# Mutations in a minibinder against a Micrococcales response regulator

The target was a response regulator from Micrococcales, or possibly a single domain of one.

Target sequence: MIRMLLADDHEGIRLGVRALVDAEPDLELVGMATTGEDAVQLAGTEDPDVVLIDLSMPGRGGLWALAEIRRARPWTRLVVLTSDGRAATLRAAVAAGADRCVRKDEEVEELLLAVRGAAPTPR

The 89-residue starting minibinder: MTPEELDLDAVLEKAKSLNEKDRAKELIGIMNDIAKAPEEFFGILDEIEEFLNRAEKALPGDNAVQQFMFFNYFLRRLEEIAKARKAAA

Structure prediction before any mutation:
Amino acid sequence: MIRMLLADDHEGIRLGVRALVDAEPDLELVGMATTGEDAVQLAGTEDPDVVLIDLSMPGRGGLWALAEIRRARPWTRLVVLTSDGRAATLRAAVAAGADRCVRKDEEVEELLLAVRGAAPTPR
Amino acid sequence: MTPEELDLDAVLEKAKSLNEKDRAKELIGIMNDIAKAPEEFFGILDEIEEFLNRAEKALPGDNAVQQFMFFNYFLRRLEEIAKARKAAA
């Protein structure tokens, strides 16, 4: 059972991820956060195996939360879910501690590979 | 709501006429209704995808349309899972 935390302030994204996790027998959604601060708090209390995190959340934001979670939890898998494929954004995510970035407009199989810690589909 | 009650042509025209905030409420409301019983909507996934293509063309980069497109990717995956489980039974 892979214990997953989602941090994204867009309701459509949360609805989609919840529906996917409910359908996948190896995934469990242990919490959902809508701010970076809540993501950090929930990561501490829920002790997830993987955090799926959006960078554009309100407050101190997703990059801050990503860095805080990485610092406190070096073994937790950190997957960025982003609509912004710009190289600078991806570099900032990796520098903050992301293991993988997945675009919101990619096929859902890429997201599932990322949360399961598998290699991306060859092109 | 049921798939028969979902008039996607009317939804598209309404979305084009609404401001960003009200459009988000309309589209997220539809996503929420589908999410309550996604298997009931598997029969119209092609129609939903065509609606989303038309909506993206009419409203390029709209946040709610982008969220719905993301949500629709999950619906396709859910359909695949349901087919696989049925075949294994």

The site combined the target's helical stretch from E11 to A23, the K104–E107 loop and the helix following it, mixing nonpolar and acidic residues. The binder faced it mainly with helix 5, assisted by helix 2. All structures and binding changes here were computed, not observed experimentally. Each mutant was built on and compared with the reference, the best design up to that point.

1. Following N32→R, the binder was predicted to bind less tightly. Its N32, on helix 2, had only grazed target L15. The mutant could not be placed reliably, so no contact explained the loss, and the start remained the reference.

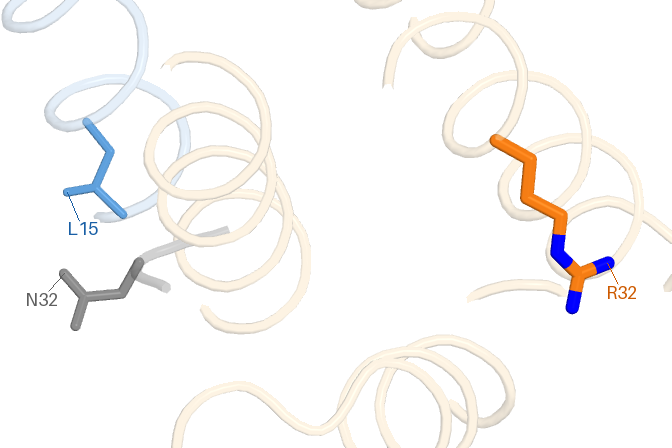
N32→R overlaid on the earlier pose near target L15, with the old side chain gray, the new one orange and the target blue. Here and below, any dashes link polar atoms that lie close in one sampled model; the discussion ignores those that don't recur across predictions.

2. With Q67→Y, predicted affinity worsened. The glutamine, on helix 5, had rested against target H10 and hydrogen-bonded to the G12 backbone. The tyrosine's position was uncertain, but a rigid ring would probably struggle to reproduce that bond.

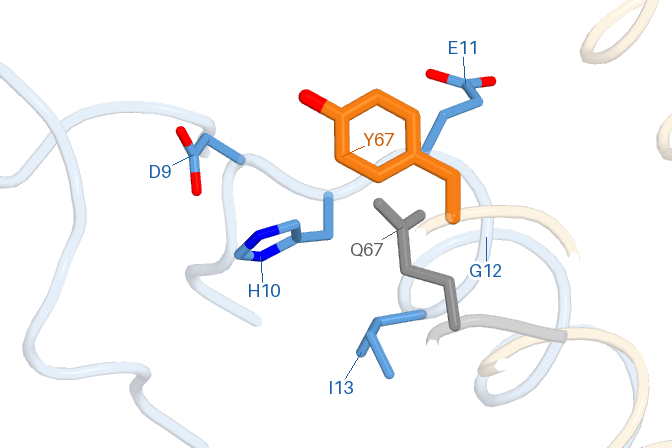
Q67→Y beside target H10, E11 and G12.

3. Carrying M31→F, the modelled complex appeared less stable than the reference. The methionine, on helix 2, had lain against target G12. No dependable pose emerged, though a flexible chain may fit against glycine more easily than a phenyl ring.

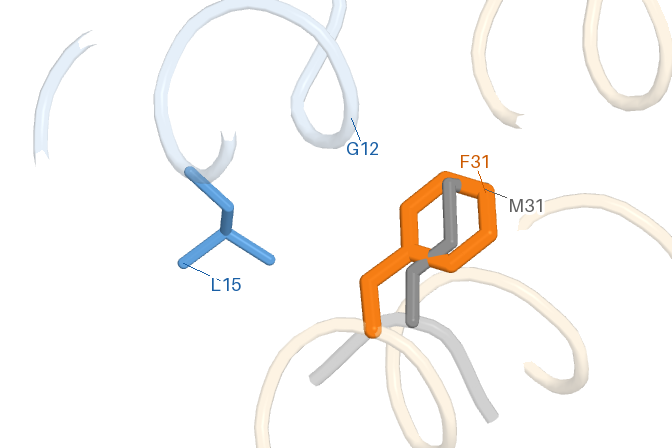
M31→F with target G12 and L15.

4. Introduced into the binder, Q67→R was a predicted setback, again without a trustworthy pose. Arginine can donate hydrogen bonds, but its length and charge may have suited the space by target H10 and G12 less well than glutamine's neutral amide.

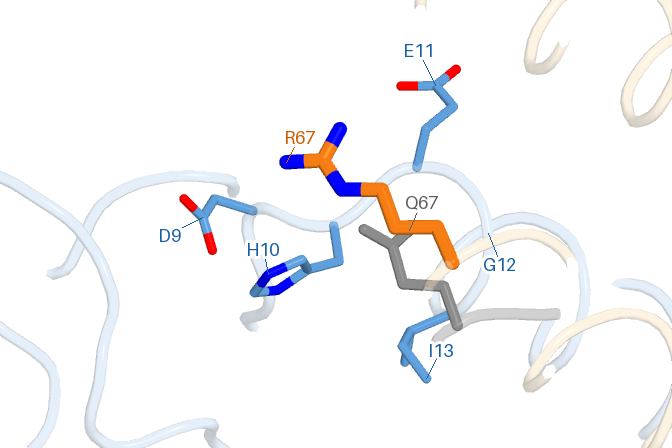
Q67→R beside target D9 through I13.

5. Predicted binding with R85→Y worsened. The arginine, far along helix 5, had hydrogen-bonded to the backbone of target A23. Losing that bond was a plausible cause, although the mutant's geometry was unresolved.

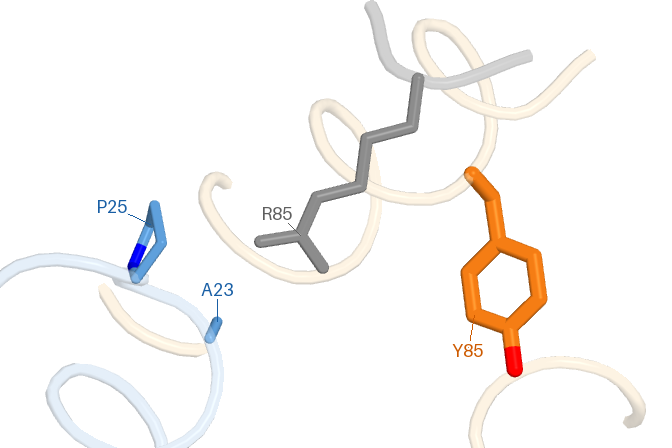
R85→Y overlaid on the earlier pose near target A23 and P25.

6. Against the reference, F70→I/R85→V was computed to bind more weakly. Binder F70, on helix 5, had touched target I13, L81 and K104. Isoleucine offers less surface, and valine's side chain cannot hydrogen-bond to target A23. With no reliable pose, either mutation could have been responsible.

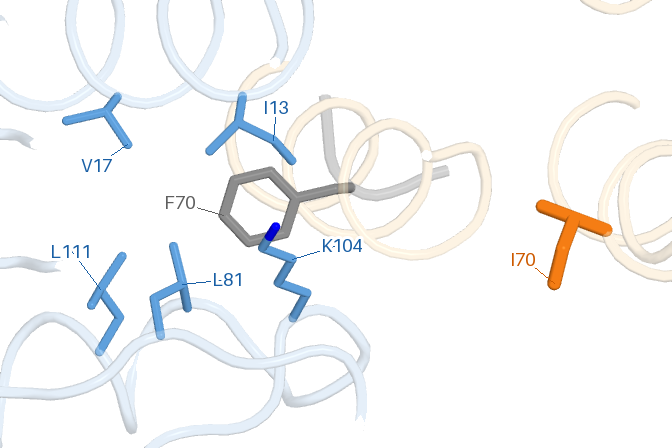
F70→I overlaid on the earlier pose among target I13, L81 and K104.

7. Following F70→Y/F74→V, the binder was expected to hold less tightly. Its F74, a turn beyond F70, had covered target G16, V17, L20, V108 and L111. Burying a hydroxyl or putting a β-branched valine in a helix might each have cost something, but the pose was uncertain and the effects inseparable.

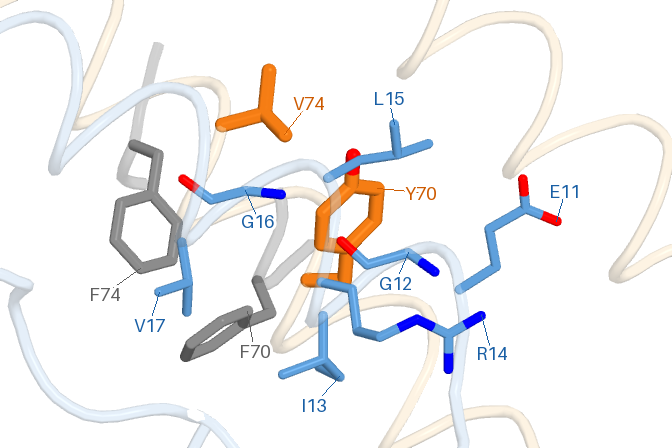
F70→Y/F74→V overlaid on the earlier pose along target E11 through V17.

8. With N32→R/E80→R, predicted affinity improved, and both mutations entered the reference. Binder R32 formed a salt bridge with target E11, where asparagine had merely brushed L15. On helix 5, E80 had sat near the like-charged target E109, whereas R80 paired with both E107 and E109. Since N32→R alone had fared worse, turning repulsion into attraction at position 80 probably drove the gain, though E80→R was never tested alone.

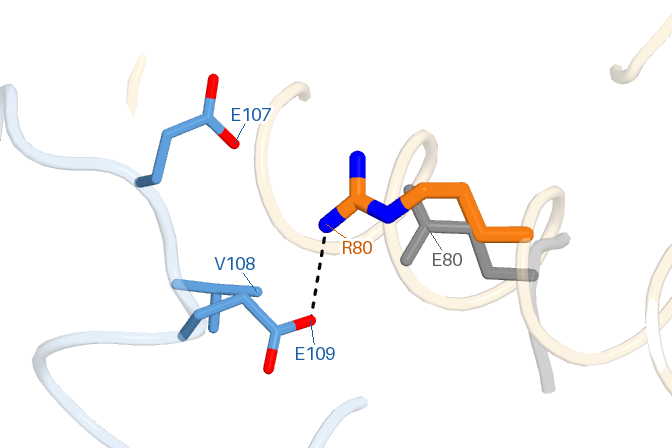
E80→R with target E107, V108 and E109.

9. Carrying Q67→F/F74→N, the modelled complex appeared far less stable and had no convincing pose. Phenylalanine could not supply the glutamine's hydrogen bonds to the target backbone at E11 and G12, while asparagine brought an amide to the nonpolar patch around target L20 and V108. Either or both may have mattered.

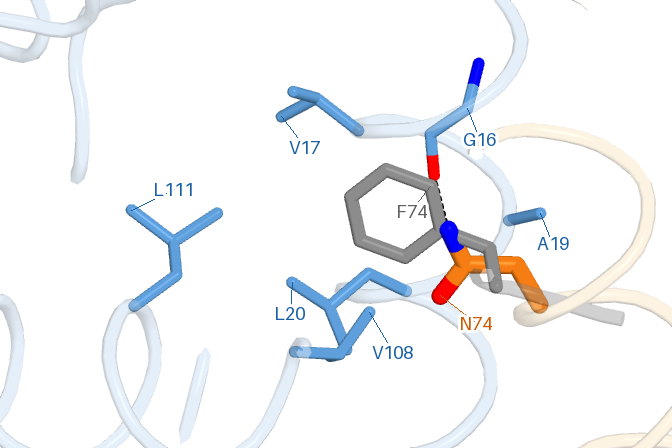
F74→N among target G16, L20, V108 and L111.

10. Introduced on helix 5, Y73→R was a large predicted improvement and was carried forward. Both side chains lay against target D105, but the backbone hydrogen bond moved from D105 to K104. A positive charge probably suited this acidic loop, although no salt bridge appeared. Elsewhere, binder R32 gained packing against target E11, while binder N63 lost a hydrogen bond to target H10 and binder R77 its packing against target E109.

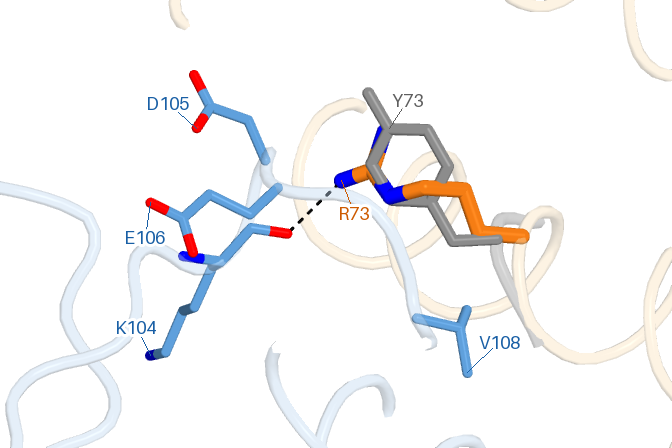
Y73→R beside target K104, D105 and E106.

11. Predicted binding with I81→Y worsened sharply. The isoleucine, on helix 5, had scarcely reached target A23 and E24, whereas tyrosine pressed against L20, V108, E109 and L112. The pose shifted, however, and binder N63 and Q67 lost packing with target H10, G12 and I13. Accommodating the ring apparently disturbed the other end of the interface.

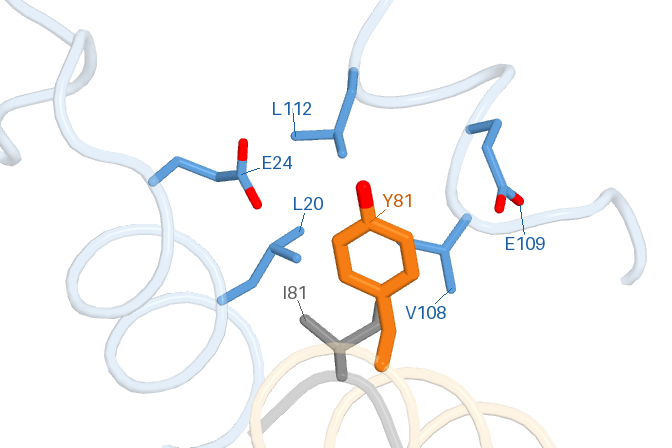
I81→Y near target L20, V108, E109 and L112, with the old binder overlaid on the new pose.

12. The F71→L mutant and the reference were predicted to bind about equally, so phenylalanine stayed. Its ring, on helix 5, had leaned on target L15, while leucine only skimmed L15 and G16. A somewhat smaller hydrophobic side chain seemed sufficient.

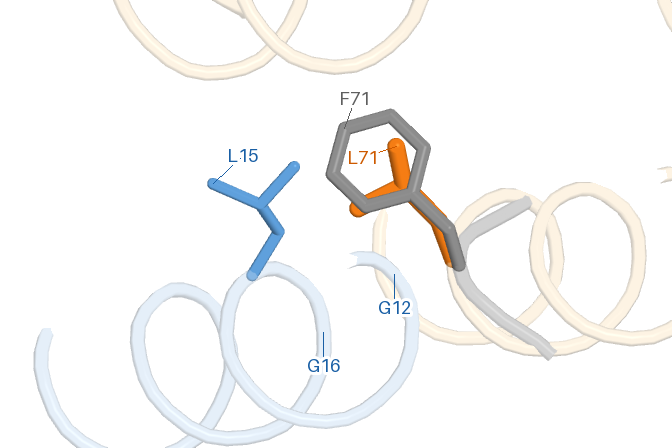
F71→L with target G12, L15 and G16.

13. Following I28→R, the binder was predicted to bind far less tightly. The arginine, on helix 2, kept isoleucine's contact with target E11 and added a salt bridge to it. Packing was lost between binder N63 and target H10, and between binder R77 and target L112. These contacts hardly explained so large a drop, though binder R32 already engaged E11 and the neighbouring arginines may have repelled each other.

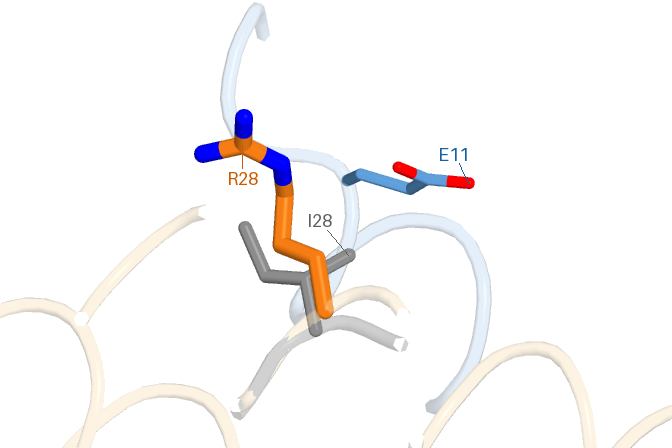
I28→R beside target E11.

14. With R77→I, predicted affinity was roughly maintained, and the reference stood. The arginine, on helix 5, had salt-bridged target E24 and E109 and touched V108 and L112, but lay near the positive R116. Isoleucine kept only the V108 contact. Packing elsewhere grew at target L15, V17 and L20 and receded at H10 and G12. New nonpolar contacts and relief from repulsion may have offset the lost bridges.

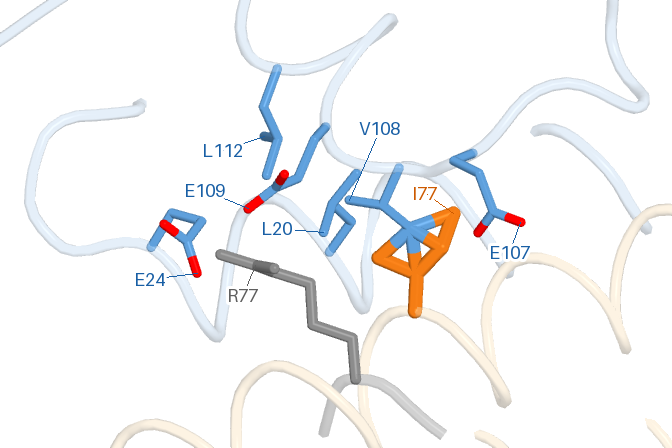
R77→I among target E24, V108, E109 and L112.

15. Carrying F74→S, the modelled complex appeared more stable, and this mutant became the reference. Serine gave up the ring's contacts with target V108 and L111, kept G16 and L20, and hydrogen-bonded to the G16 backbone. Binder F70 exchanged target L81 for L111, binder R73 gained a bond to the target's E106 backbone, and binder R77 reached target L20. The small side chain may have let the helix settle more favorably. Valine and asparagine, both larger, had been tried here only alongside other mutations.

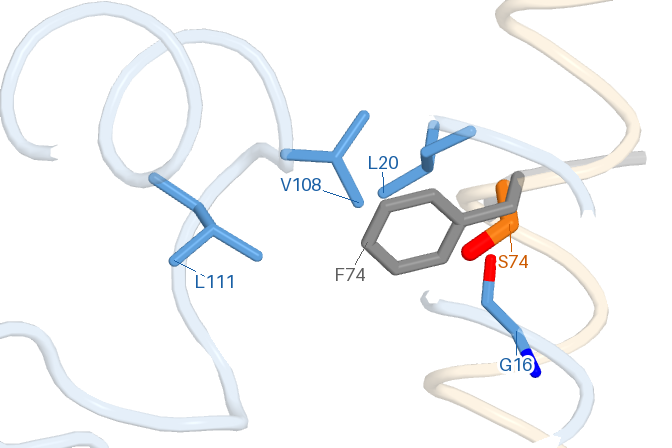
F74→S with target G16, L20, V108 and L111.

16. Introduced into this reference, the reversion R73→Y was a large predicted setback. Tyrosine still lay against target D105 but lacked arginine's hydrogen bonds to the K104 and E106 backbone. Arginine was thus preferred with either phenylalanine or serine at binder position 74, probably for its hold on this loop.

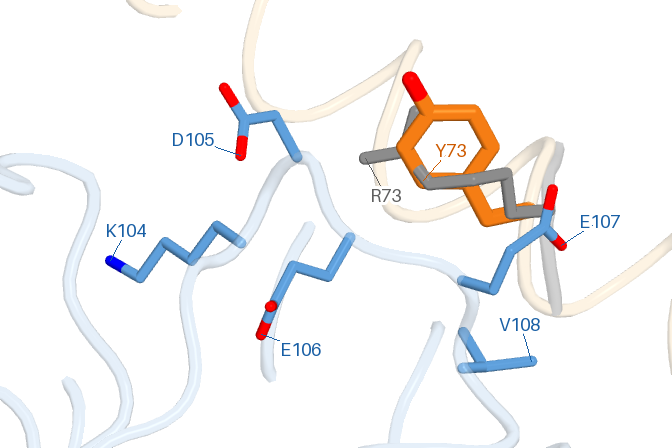
R73→Y along target K104 through V108.

17. Predicted binding with F71→S worsened. The ring had covered target L15 and G16, whereas serine made only glancing contact with G12 and G16, and binder S74 lost its packing against target L20. Since leucine had been tolerated, the position seemed to need hydrophobic bulk more than aromaticity.

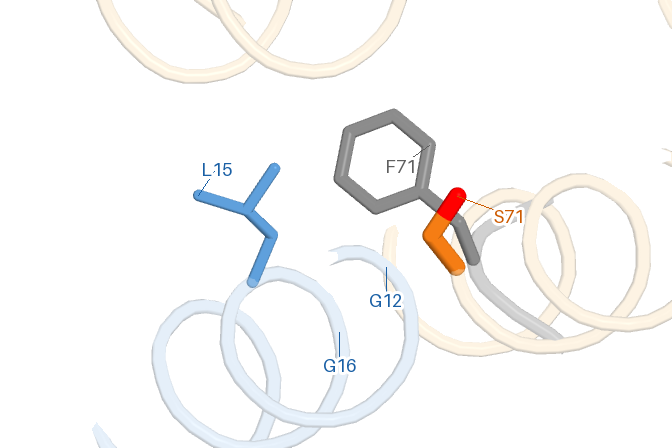
F71→S near target G12, L15 and G16.

The best design overall was mutant 15, carrying N32→R/Y73→R/F74→S/E80→R. It was predicted to bind far better than the start, with a confidently modelled interface.

Final sequence: MTPEELDLDAVLEKAKSLNEKDRAKELIGIMRDIAKAPEEFFGILDEIEEFLNRAEKALPGDNAVQQFMFFNRSLRRLERIAKARKAAA

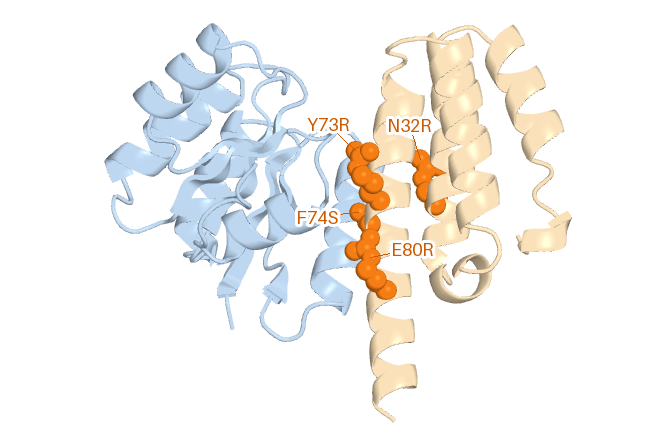
The whole final complex, with the target pale blue, the binder pale orange and side chains that differ from the start as orange spheres.

Taken together, the predictions favored arginines at binder positions 73 and 80, one bonding to the target backbone at K104 and E106, the other pairing with target E109. Binder R32 bridged to target E11, but was favored only in company with R80. Along the target's E11–A23 helix, the preferred binder had glutamine at 67 and serine at 74 for backbone hydrogen bonds, with nonpolar packing from I28, M31, F70, L78 and a sizeable hydrophobic residue at 71. Of these, F70 was never mutated alone and L78 not at all. Position 77 accepted arginine or isoleucine.

The predictions disfavored the aromatic replacements tried at binder positions 31, 67, 81 and 85, as well as tyrosine at 73, arginine at 28 or 67, and serine at 71. An added salt bridge or broader packing did not ensure better predicted binding, as positions 28 and 81 showed: both local gains came with contacts lost elsewhere.